# How do you hold a surface that is greasy, aromatic and charged all at once?

Suppose you must design a small protein to sit on a patch where leucines and aromatic rings lie among both acids and bases. Greasy side chains want cover, but every charge nearby wants a partner of the opposite sign. How do you satisfy both?

The target is the antitoxin SocA-like Panacea domain-containing protein from *Kosmotoga pacifica*; the sequence shown may be one domain of it.

Target sequence: MVSNAIKNEELILNVLKLAGPITKTKLVKLLFLIDNEASAKINKKISSFAYVKYFYGPYPPELEDILSYLSAKGIIHYNENISCNGRRYYLISIDSPEYQKRGEMANIFSEKEEQIIRSIVNKYKDKSLEDILESVYALDSVEKATFGADIL

The binder is a 64-residue miniprotein.

Starting binder sequence: NNYDSVISEEDKKIIDEKIDKVKTIEEFLDFMYIFGAKKLSEKEQSKYYEAAVKRILKRRRENR

This is the structural model for those sequences.
Amino acid sequence: MVSNAIKNEELILNVLKLAGPITKTKLVKLLFLIDNEASAKINKKISSFAYVKYFYGPYPPELEDILSYLSAKGIIHYNENISCNGRRYYLISIDSPEYQKRGEMANIFSEKEEQIIRSIVNKYKDKSLEDILESVYALDSVEKATFGADIL
Amino acid sequence: NNYDSVISEEDKKIIDEKIDKVKTIEEFLDFMYIFGAKKLSEKEQSKYYEAAVKRILKRRRENR
Repeated sequence: MVSNAIKNEELILNVLKLAGPITKTKLVKLLFLIDNEASAKINKKISSFAYVKYFYGPYPPELEDILSYLSAKGIIHYNENISCNGRRYYLISIDSPEYQKRGEMANIFSEKEEQIIRSIVNKYKDKSLEDILESVYALDSVEKATFGADIL
Repeated sequence: NNYDSVISEEDKKIIDEKIDKVKTIEEFLDFMYIFGAKKLSEKEQSKYYEAAVKRILKRRRENR
């Protein structure tokens, strides 16, 4: 049986594999959209994340610990970048060549879960943040939630 | 009392004017990093972020 921690890690790694390097903000929105789609189509999230309304919309508080763990193990890179105005942001990418070559989503996810992951990532990976936010904020549960409220 | 919010009415007007003109979320975040981060509580920053998101998304719908 695959633990929740392992499944959450594998979800993140497969999103990064499919999307390539993305910002932390974009990763969060993809994870949210995947779990929202899974709730709609198969009546359960793929991850065990709780999503809460935070500074920039839906956010899973558990994410930072997982990203820190994967980075410490050399599986992903956190790459700090600076905007032209000095604001810091992070790019996240897979660092491990061994993991990049694995094609083993079927060992972790059902066919329906795999289809949802691939469908959402392919739909949004090359879209602007504004396009992604259009889908996120189209949800009443997101748009109407107060700061700190549980969303998903 | 209100020390976690030091924003003046003039500063509120400046932020509202920026929200009305901003074209991308990144542009708004850069503005808030320079202008607003030391003046606003996290809750206030979140409210202005949502206002900017909604204004940008409204503009995009109107331009389709």

Everything here, structures and outcomes alike, is a model's reasonable estimate, not a laboratory measurement.

Look at the target first. One helix offers Leu129, Leu133 and Tyr137 alongside the acids Glu130, Asp131 and Glu134, with Glu143 further on. A loop brings Lys53, Phe55 and Tyr56, strands bring Ser83 and Arg87, and Phe147 sits in another loop. The binder answers with its third and fourth helices, residues 25 to 34 and 42 to 60, plus Arg64 in its tail. That starting design is our first baseline.

## 1. L29F and E42F

Is binding to the target preserved in the L29F, E42F mutant? No, it is predicted to be greatly reduced. Both residues face the target, on helices 3 and 4. Leu29 touches Tyr56 and Arg87; Phe29 keeps only Tyr56. Glu42 lies against Phe55, and Phe42 adds Phe147. So why the fall? The whole binder shifts: Ile25 loses Leu129 and Leu133, and Asp30 loses its hydrogen bond to Ser83. Perhaps the added aromatic bulk forces that shift, though we can't say which swap does it. The baseline stays.

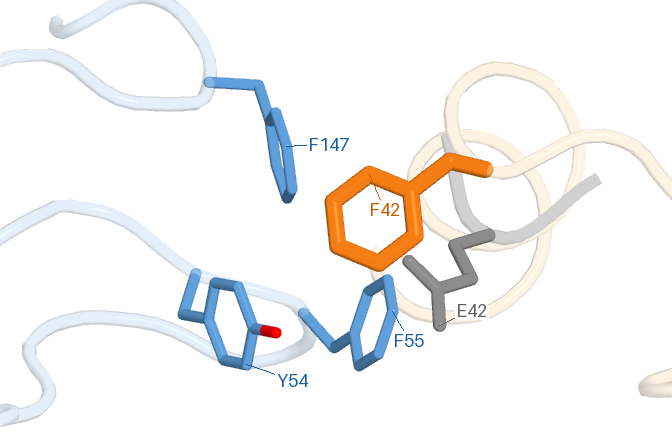
Close-up of E42F near the target's Tyr54, Phe55 and Phe147, with the old side chain gray, the new one orange and the target's residues blue. Each close-up shows one of several predicted models, with close polar atoms joined by dashes; the text follows the consensus of the predictions, so the two can differ.

## 2. Y49L and K54Y

If we make Y49L and K54Y together, do we lose affinity? Yes, predicted affinity falls a long way. Both positions are on helix 4. In the baseline, Tyr49 rests on the target's Tyr56, and Lys54 forms a salt bridge with Glu143. Tyrosine at 54 has no positive charge to offer that acid, a likely cost. The model finds no placement it trusts for this mutant, so its new contacts can't be read. The baseline stays.

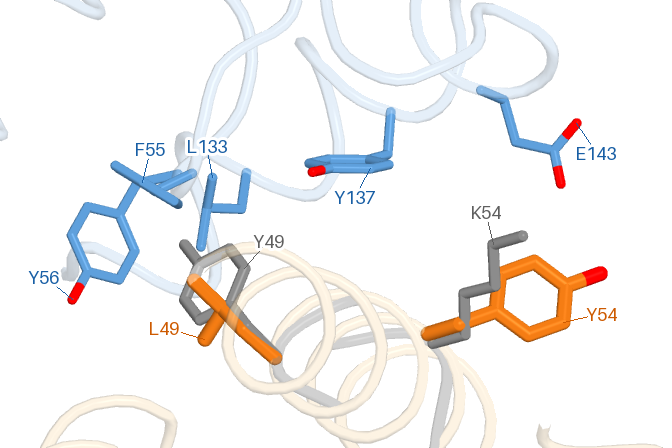
Close-up of K54Y and Y49L, laid onto the earlier design's pose, with the target's Phe55, Tyr56, Leu133, Tyr137 and Glu143.

## 3. S46V and L57Y

Is the S46V, L57Y mutant a stronger binder than the baseline? No, it is predicted to be far weaker. On helix 4, Ser46 sits against the target's Phe55 and Phe147, while Leu57 covers part of Glu134. Valine gives up a hydroxyl and tyrosine brings a much larger ring, so either could disturb the fit. That is only a guess, because the model offers no dependable pose. The baseline stays.

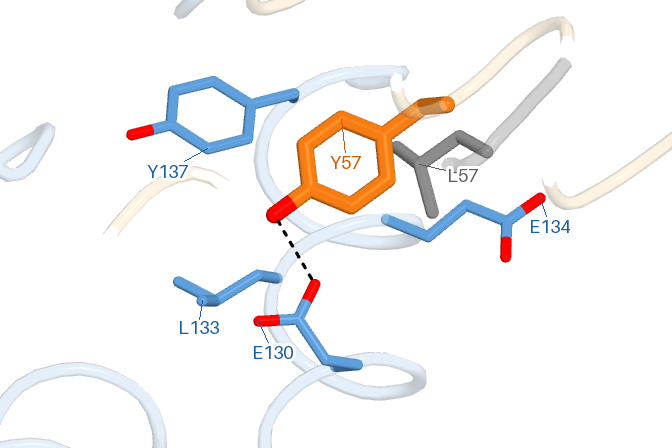
Close-up of L57Y, with the target's Glu130, Leu133, Glu134 and Tyr137.

## 4. I34L and E50D

Explain how I34L with E50D changes binding to the target. It is predicted to boost it, plainly. At the end of helix 3, Leu34 keeps Ile34's contact with Asn85. On helix 4, Asp50 keeps Glu50's salt bridge with Lys53 and exchanges packing on Tyr137 for a hydrogen bond to it. Nearby, Lys54 gains a hydrogen bond to the backbone of Glu143. The shorter acid plausibly suits this spot, since it holds the charge pair and adds a polar contact, but the two swaps aren't separated. Both carry forward into the new baseline.

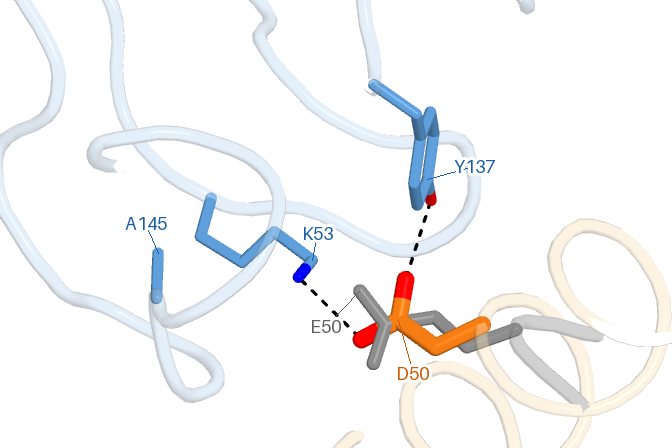
Close-up of E50D, with the target's Lys53, Tyr137 and Ala145.

## 5. E26T, Y49L and R64V

Is binding to the target preserved in the E26T, Y49L, R64V mutant? No, it's predicted to be reduced. On helix 3, Glu26 pairs with Arg87; Thr26 gives that up for packing on Leu129 and Glu130 and hydrogen bonds to Glu130. Leu49 makes only marginal contact where Tyr49 covered Phe55 and Tyr56. In the tail, Val64 cannot replace Arg64's salt bridge with Glu134. Two charge pairs vanish, and Arg60's new one with Glu130 probably doesn't make up for them. The baseline stays.

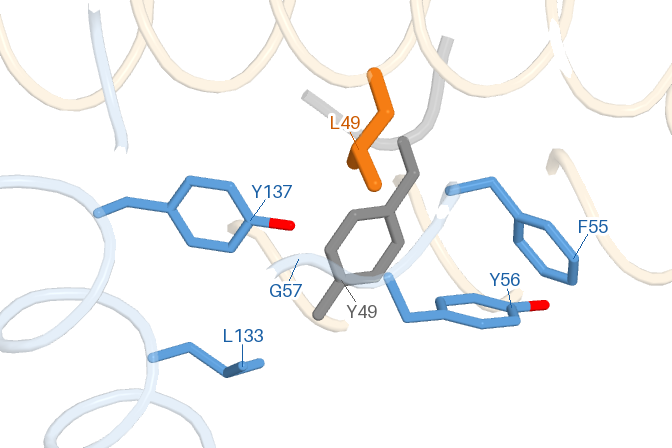
Close-up of Y49L, with the target's Phe55, Tyr56, Gly57, Leu133 and Tyr137.

## 6. T24N, K47I and V53I

If we make T24N, K47I and V53I, do we lose affinity? Yes, predicted affinity falls. Position 24, just before helix 3, hovers near Glu130 either way, and position 47 on helix 4 has no steady contact before or after. Position 53, deeper on helix 4, does change: Val53 touches Leu133 and Tyr137, while Ile53 touches Tyr56 and Tyr137. Ile25 also loses both target leucines, and Tyr33 its hydrogen bond to the backbone of Gly86. The extra carbon at 53 may disturb the fit, but the companion swaps leave that open. The baseline stays.

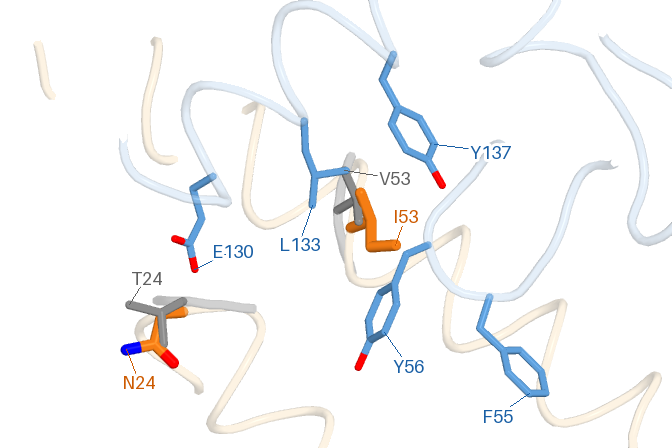
Close-up of V53I and T24N, with the target's Phe55, Tyr56, Glu130, Leu133 and Tyr137.

## 7. I25L and L34E

Is the I25L, L34E mutant a stronger binder than the baseline? No, it's predicted to be weaker. Ile25 opens helix 3 by covering Leu129, Glu130 and Leu133. Leu25 keeps Leu129 and the hydrogen bond from its own backbone to Glu130, but loses the rest of the packing. Glu34 is left with a faint touch on Asn85, and Lys43 lets go of Phe147. Leucine and isoleucine are equal in size, so the branching of the side chain may matter at 25. The baseline stays.

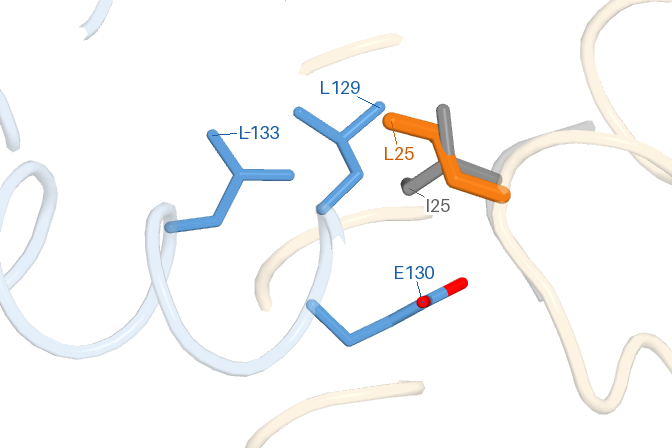
Close-up of I25L, with the target's Leu129, Glu130 and Leu133.

## 8. L29F and R60K

Explain how L29F with R60K changes binding to the target. It leaves predicted binding about as it was. Phe29 keeps Leu29's contacts with Tyr56 and Arg87. Near the end of helix 4, Arg60 packs on Glu130 and pairs with Asp131 and Glu134; Lys60 retains only the pairing with Asp131. Keeping a positive charge beside these acids may be enough to hold things level. With no gain, neither swap is carried forward.

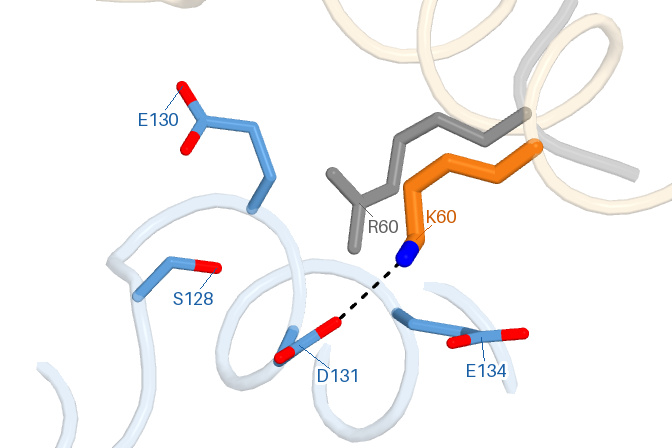
Close-up of R60K, with the target's Ser128, Glu130, Asp131 and Glu134.

## 9. L29V, L57E and R64W

Is binding to the target preserved in the L29V, L57E, R64W mutant? No, it is predicted to be greatly reduced. Leu29 covers Tyr56 and Arg87, Leu57 lies against Glu134, and Arg64 pairs with that same Glu134. Now count charges: L57E puts an acid next to an acid, and R64W removes a base. Repulsion around Glu134 is a reasonable suspicion, but no reliable pose emerges to confirm it. The baseline stays.

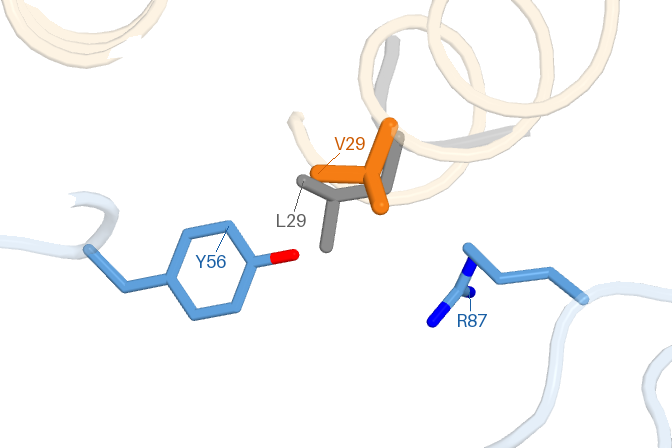
Close-up of L29V, laid onto the earlier design's pose, with the target's Tyr56 and Arg87.

## 10. L29R, D30Q and K43F

If we make L29R, D30Q and K43F, do we lose affinity? Yes, a great deal, by prediction. Asp30, in the middle of helix 3, has a salt bridge with Arg87 and hydrogen bonds to Ser83 and Asn85. Glutamine has no charge to give Arg87, and an arginine next door at 29 adds a like charge, which probably hurts. Lys43, on helix 4, had been resting on Phe147. The new pose is too uncertain to tell us what Phe43 does. The baseline stays.

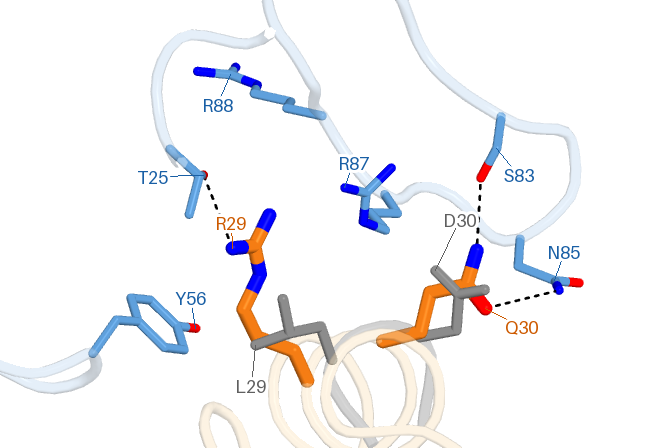
Close-up of D30Q and L29R, with the target's Thr25, Tyr56, Ser83, Asn85, Arg87 and Arg88.

## 11. L34I and R60S

Is the L34I, R60S mutant a stronger binder than the baseline? No, it's predicted to be weaker. Ile34 still touches Asn85, just as Leu34 does. Ser60, however, reaches nothing steadily, so the packing on Glu130 and the salt bridges with Asp131 and Glu134 all go. Lys54 also loses its hydrogen bond to the backbone of Glu143. The missing charge at 60 is the likelier cause, though the swaps were made together. The baseline stays.

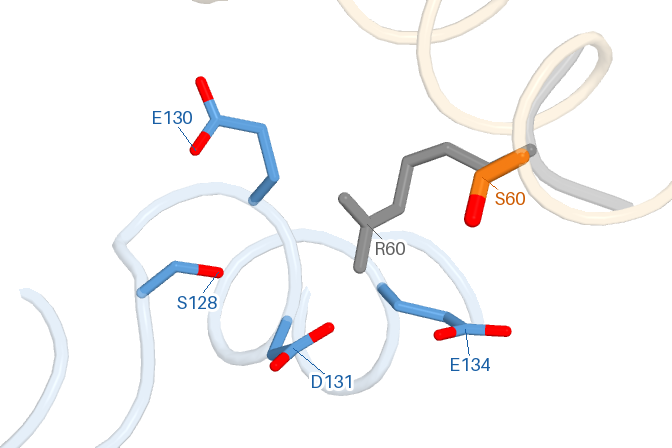
Close-up of R60S, with the target's Ser128, Glu130, Asp131 and Glu134.

## 12. L34V and R60Y

Explain how L34V with R60Y changes binding to the target. It is predicted to erode it severely. Val34 is a trimmed version of a side chain that touches Asn85. Tyr60 is large but neutral, so it can't form Arg60's salt bridges with Asp131 and Glu134, and that may be part of the trouble. The model gives no firm placement, so the contacts can't settle it. The baseline stays.

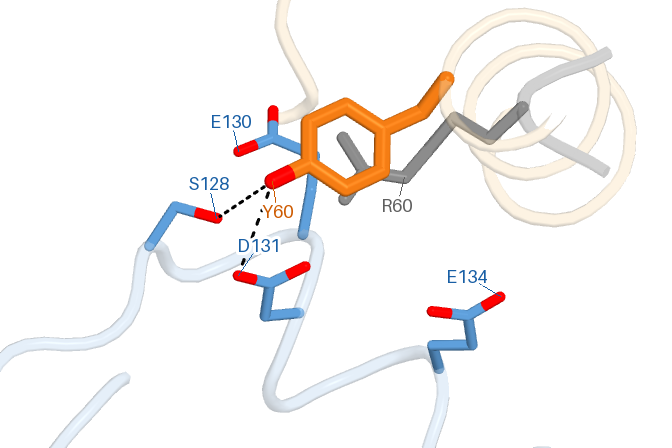
Close-up of R60Y, with the target's Ser128, Glu130, Asp131 and Glu134.

## 13. L29F, Y33Q and R60I

Is binding to the target preserved in the L29F, Y33Q, R60I mutant? No, it is predicted to be greatly reduced. The binder moves. Phe29 now covers Phe55, Tyr56 and Leu133, and Gln33 leaves Gly86 and Arg87 for Phe55. Ile60 keeps its packing on Glu130 but has no charge for Asp131 or Glu134. Asp30 loses Ser83 and Asn85, gaining a hydrogen bond to Tyr56. New greasy contacts apparently don't repay the lost polar ones. The baseline stays.

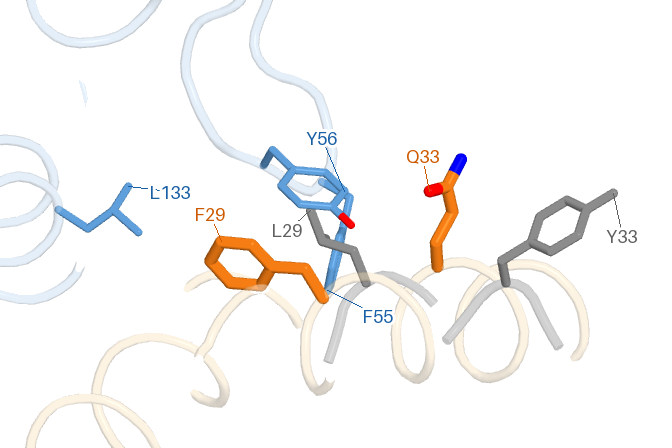
Close-up of L29F and Y33Q, with the old binder laid onto the new pose and the target's Phe55, Tyr56 and Leu133.

## 14. E26D, L29V and Y49S

If we make E26D, L29V and Y49S, do we lose affinity? No, we are predicted to gain it, plainly. Asp26 keeps the salt bridge with Arg87, and Val29 keeps both Tyr56 and Arg87. Ser49 still touches Phe55 and Tyr56, and its side chain adds a hydrogen bond to the backbone of Phe55. There are losses too: Ile25 leaves Leu129, and Tyr33 leaves Gly86. Perhaps smaller side chains let the helices settle better, but no single swap can claim the gain. All three carry forward into the new baseline.

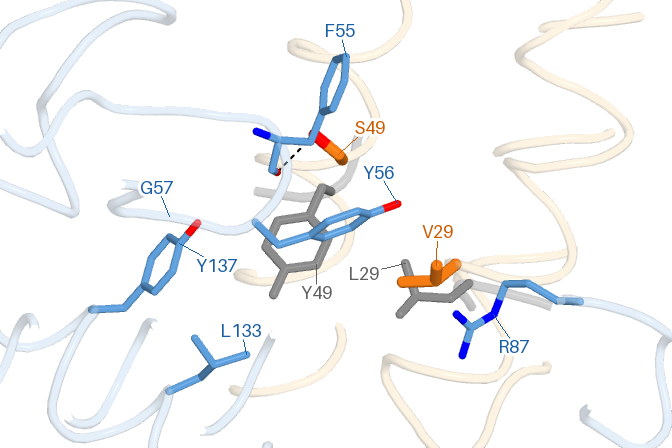
Close-up of Y49S and L29V, with the target's Phe55, Tyr56, Gly57, Arg87, Leu133 and Tyr137.

## 15. I25V, V29L and L57M

Is the I25V, V29L, L57M mutant a stronger binder than the baseline? No, it is predicted to be far weaker. All three swaps stay hydrophobic, and V29L merely restores the starting residue. Ile25 had been covering Glu130 and Leu133, Val29 Tyr56 and Arg87, and Leu57 Glu130 and Leu133. Greasiness alone evidently isn't the whole story, but without a trustworthy pose the contacts don't explain so large a drop. The baseline stays.

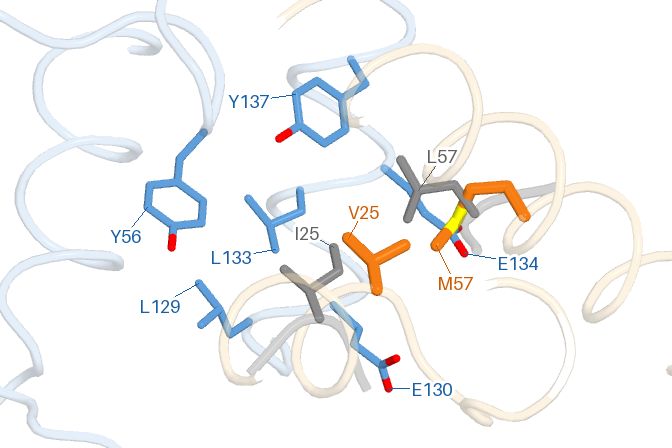
Close-up of L57M and I25V, with the target's Tyr56, Leu129, Glu130, Leu133, Glu134 and Tyr137.

## 16. V29A and K47D

Explain how V29A with K47D changes binding to the target. It is predicted to boost it, plainly. Ala29 keeps Arg87 but gives up Tyr56, and Asp47 only grazes Phe147. Elsewhere, Ile25 regains Leu129, Tyr33 regains Gly86, and Glu42 forms a hydrogen bond to Tyr54. In exchange, Ser49 loses its hydrogen bond to the backbone of Phe55. Less bulk at 29 may let its neighbors sit better, though K47D's share is unknown. Both swaps carry forward into the new baseline.

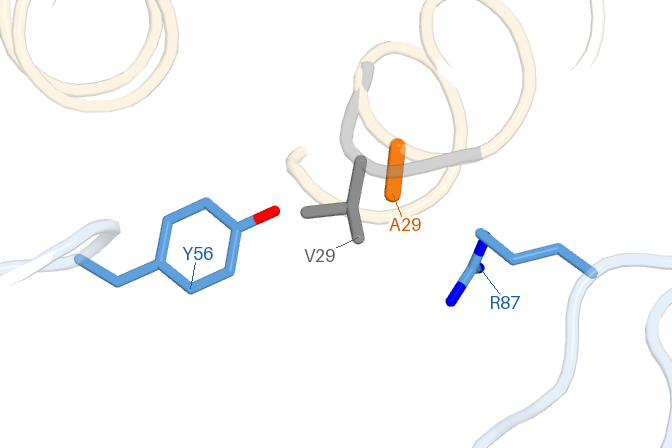
Close-up of V29A, with the target's Tyr56 and Arg87.

## 17. D30E, K54H and L57K

Is binding to the target preserved in the D30E, K54H, L57K mutant? No, it is predicted to be greatly reduced. Asp30 holds Arg87, Ser83 and Asn85; glutamate has the same charge but is longer. Lys54 pairs with Glu143, and histidine is usually a weaker source of positive charge. Leu57 covers Leu133, Glu134 and Tyr137, where lysine would put a charge among greasy neighbors. Any of these could hurt, and with no dependable pose we can't rank them. The baseline stays.

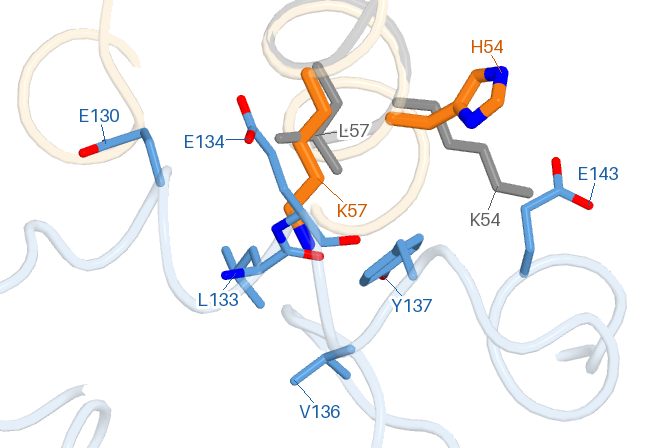
Close-up of L57K and K54H, laid onto the earlier design's pose, with the target's Glu130, Leu133, Glu134, Val136, Tyr137 and Glu143.

## 18. K43Y and K54Y

If we make K43Y and K54Y, do we lose affinity? Yes, predicted affinity falls a long way. Lys43 rests on Phe147, a contact an aromatic ring might have kept. Lys54 packs on Tyr137 and Glu143 and pairs with Glu143, despite sitting close to the like-charged Lys53. Tyrosine can't supply that positive charge, which is probably a real loss, but the pose is too uncertain to show it. The baseline stays.

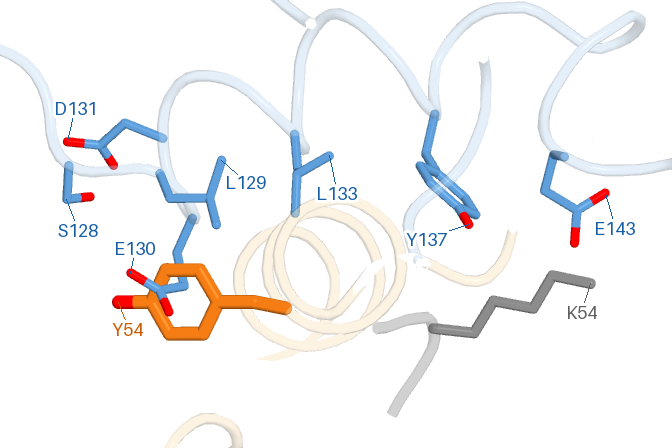
Close-up of K54Y, laid onto the earlier design's pose, with the target's Ser128, Leu129, Glu130, Asp131, Leu133, Tyr137 and Glu143.

## What does this target want from a binder?

The overall best is the mutant that added V29A and K47D. Relative to the start it carries E26D, L29A, I34L, K47D, Y49S and E50D, and it is predicted to bind far better.

Final binder sequence: NNYDSVISEEDKKIIDEKIDKVKTIDEFADFMYLFGAKKLSEKEQSDYSDAAVKRILKRRRENR

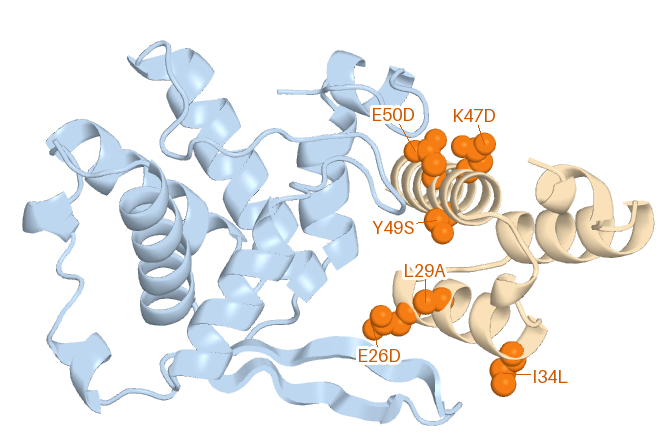
The whole final complex, with the target pale blue, the binder pale orange and the side chains that differ from the start shown as orange spheres.

So what do the predictions favor? First, charges matched to their partners. Keep acids at 26 and 30 for Arg87, and aspartate at 50 for Lys53 and Tyr137. Keep lysine at 54 for Glu143, and arginine at 60 and 64 for Asp131 and Glu134. Lysine at 60 held level alongside L29F; serine, tyrosine and isoleucine there all appeared in losing sets.

Second, fitted hydrophobic cover. Ile25, Val53 and Leu57 meet Leu129, Leu133, Tyr56 and Tyr137, and every swap tried at these three positions came in a weaker mutant, even the conservative ones. Leucine at 34 is favored over the isoleucine, valine and glutamate tried there, again always with companions.

Third, restraint where helix 3 crosses Arg87 and where helix 4 meets the aromatic loop. Alanine at 29 and serine at 49 belong to the best design. Phenylalanine at 29 was neutral once and twice part of a large loss. Keep Ser46 and Glu42 near Tyr54 and Phe55, and Tyr33 near Gly86 and Arg87. Position 47 barely meets the target, so its preference is unclear.

What should you avoid? Removing a charge that has a partner, placing like beside like, and assuming that a bigger or greasier side chain must help. Since swaps always came in groups, treat each of these as a well-founded lean, not a proven rule.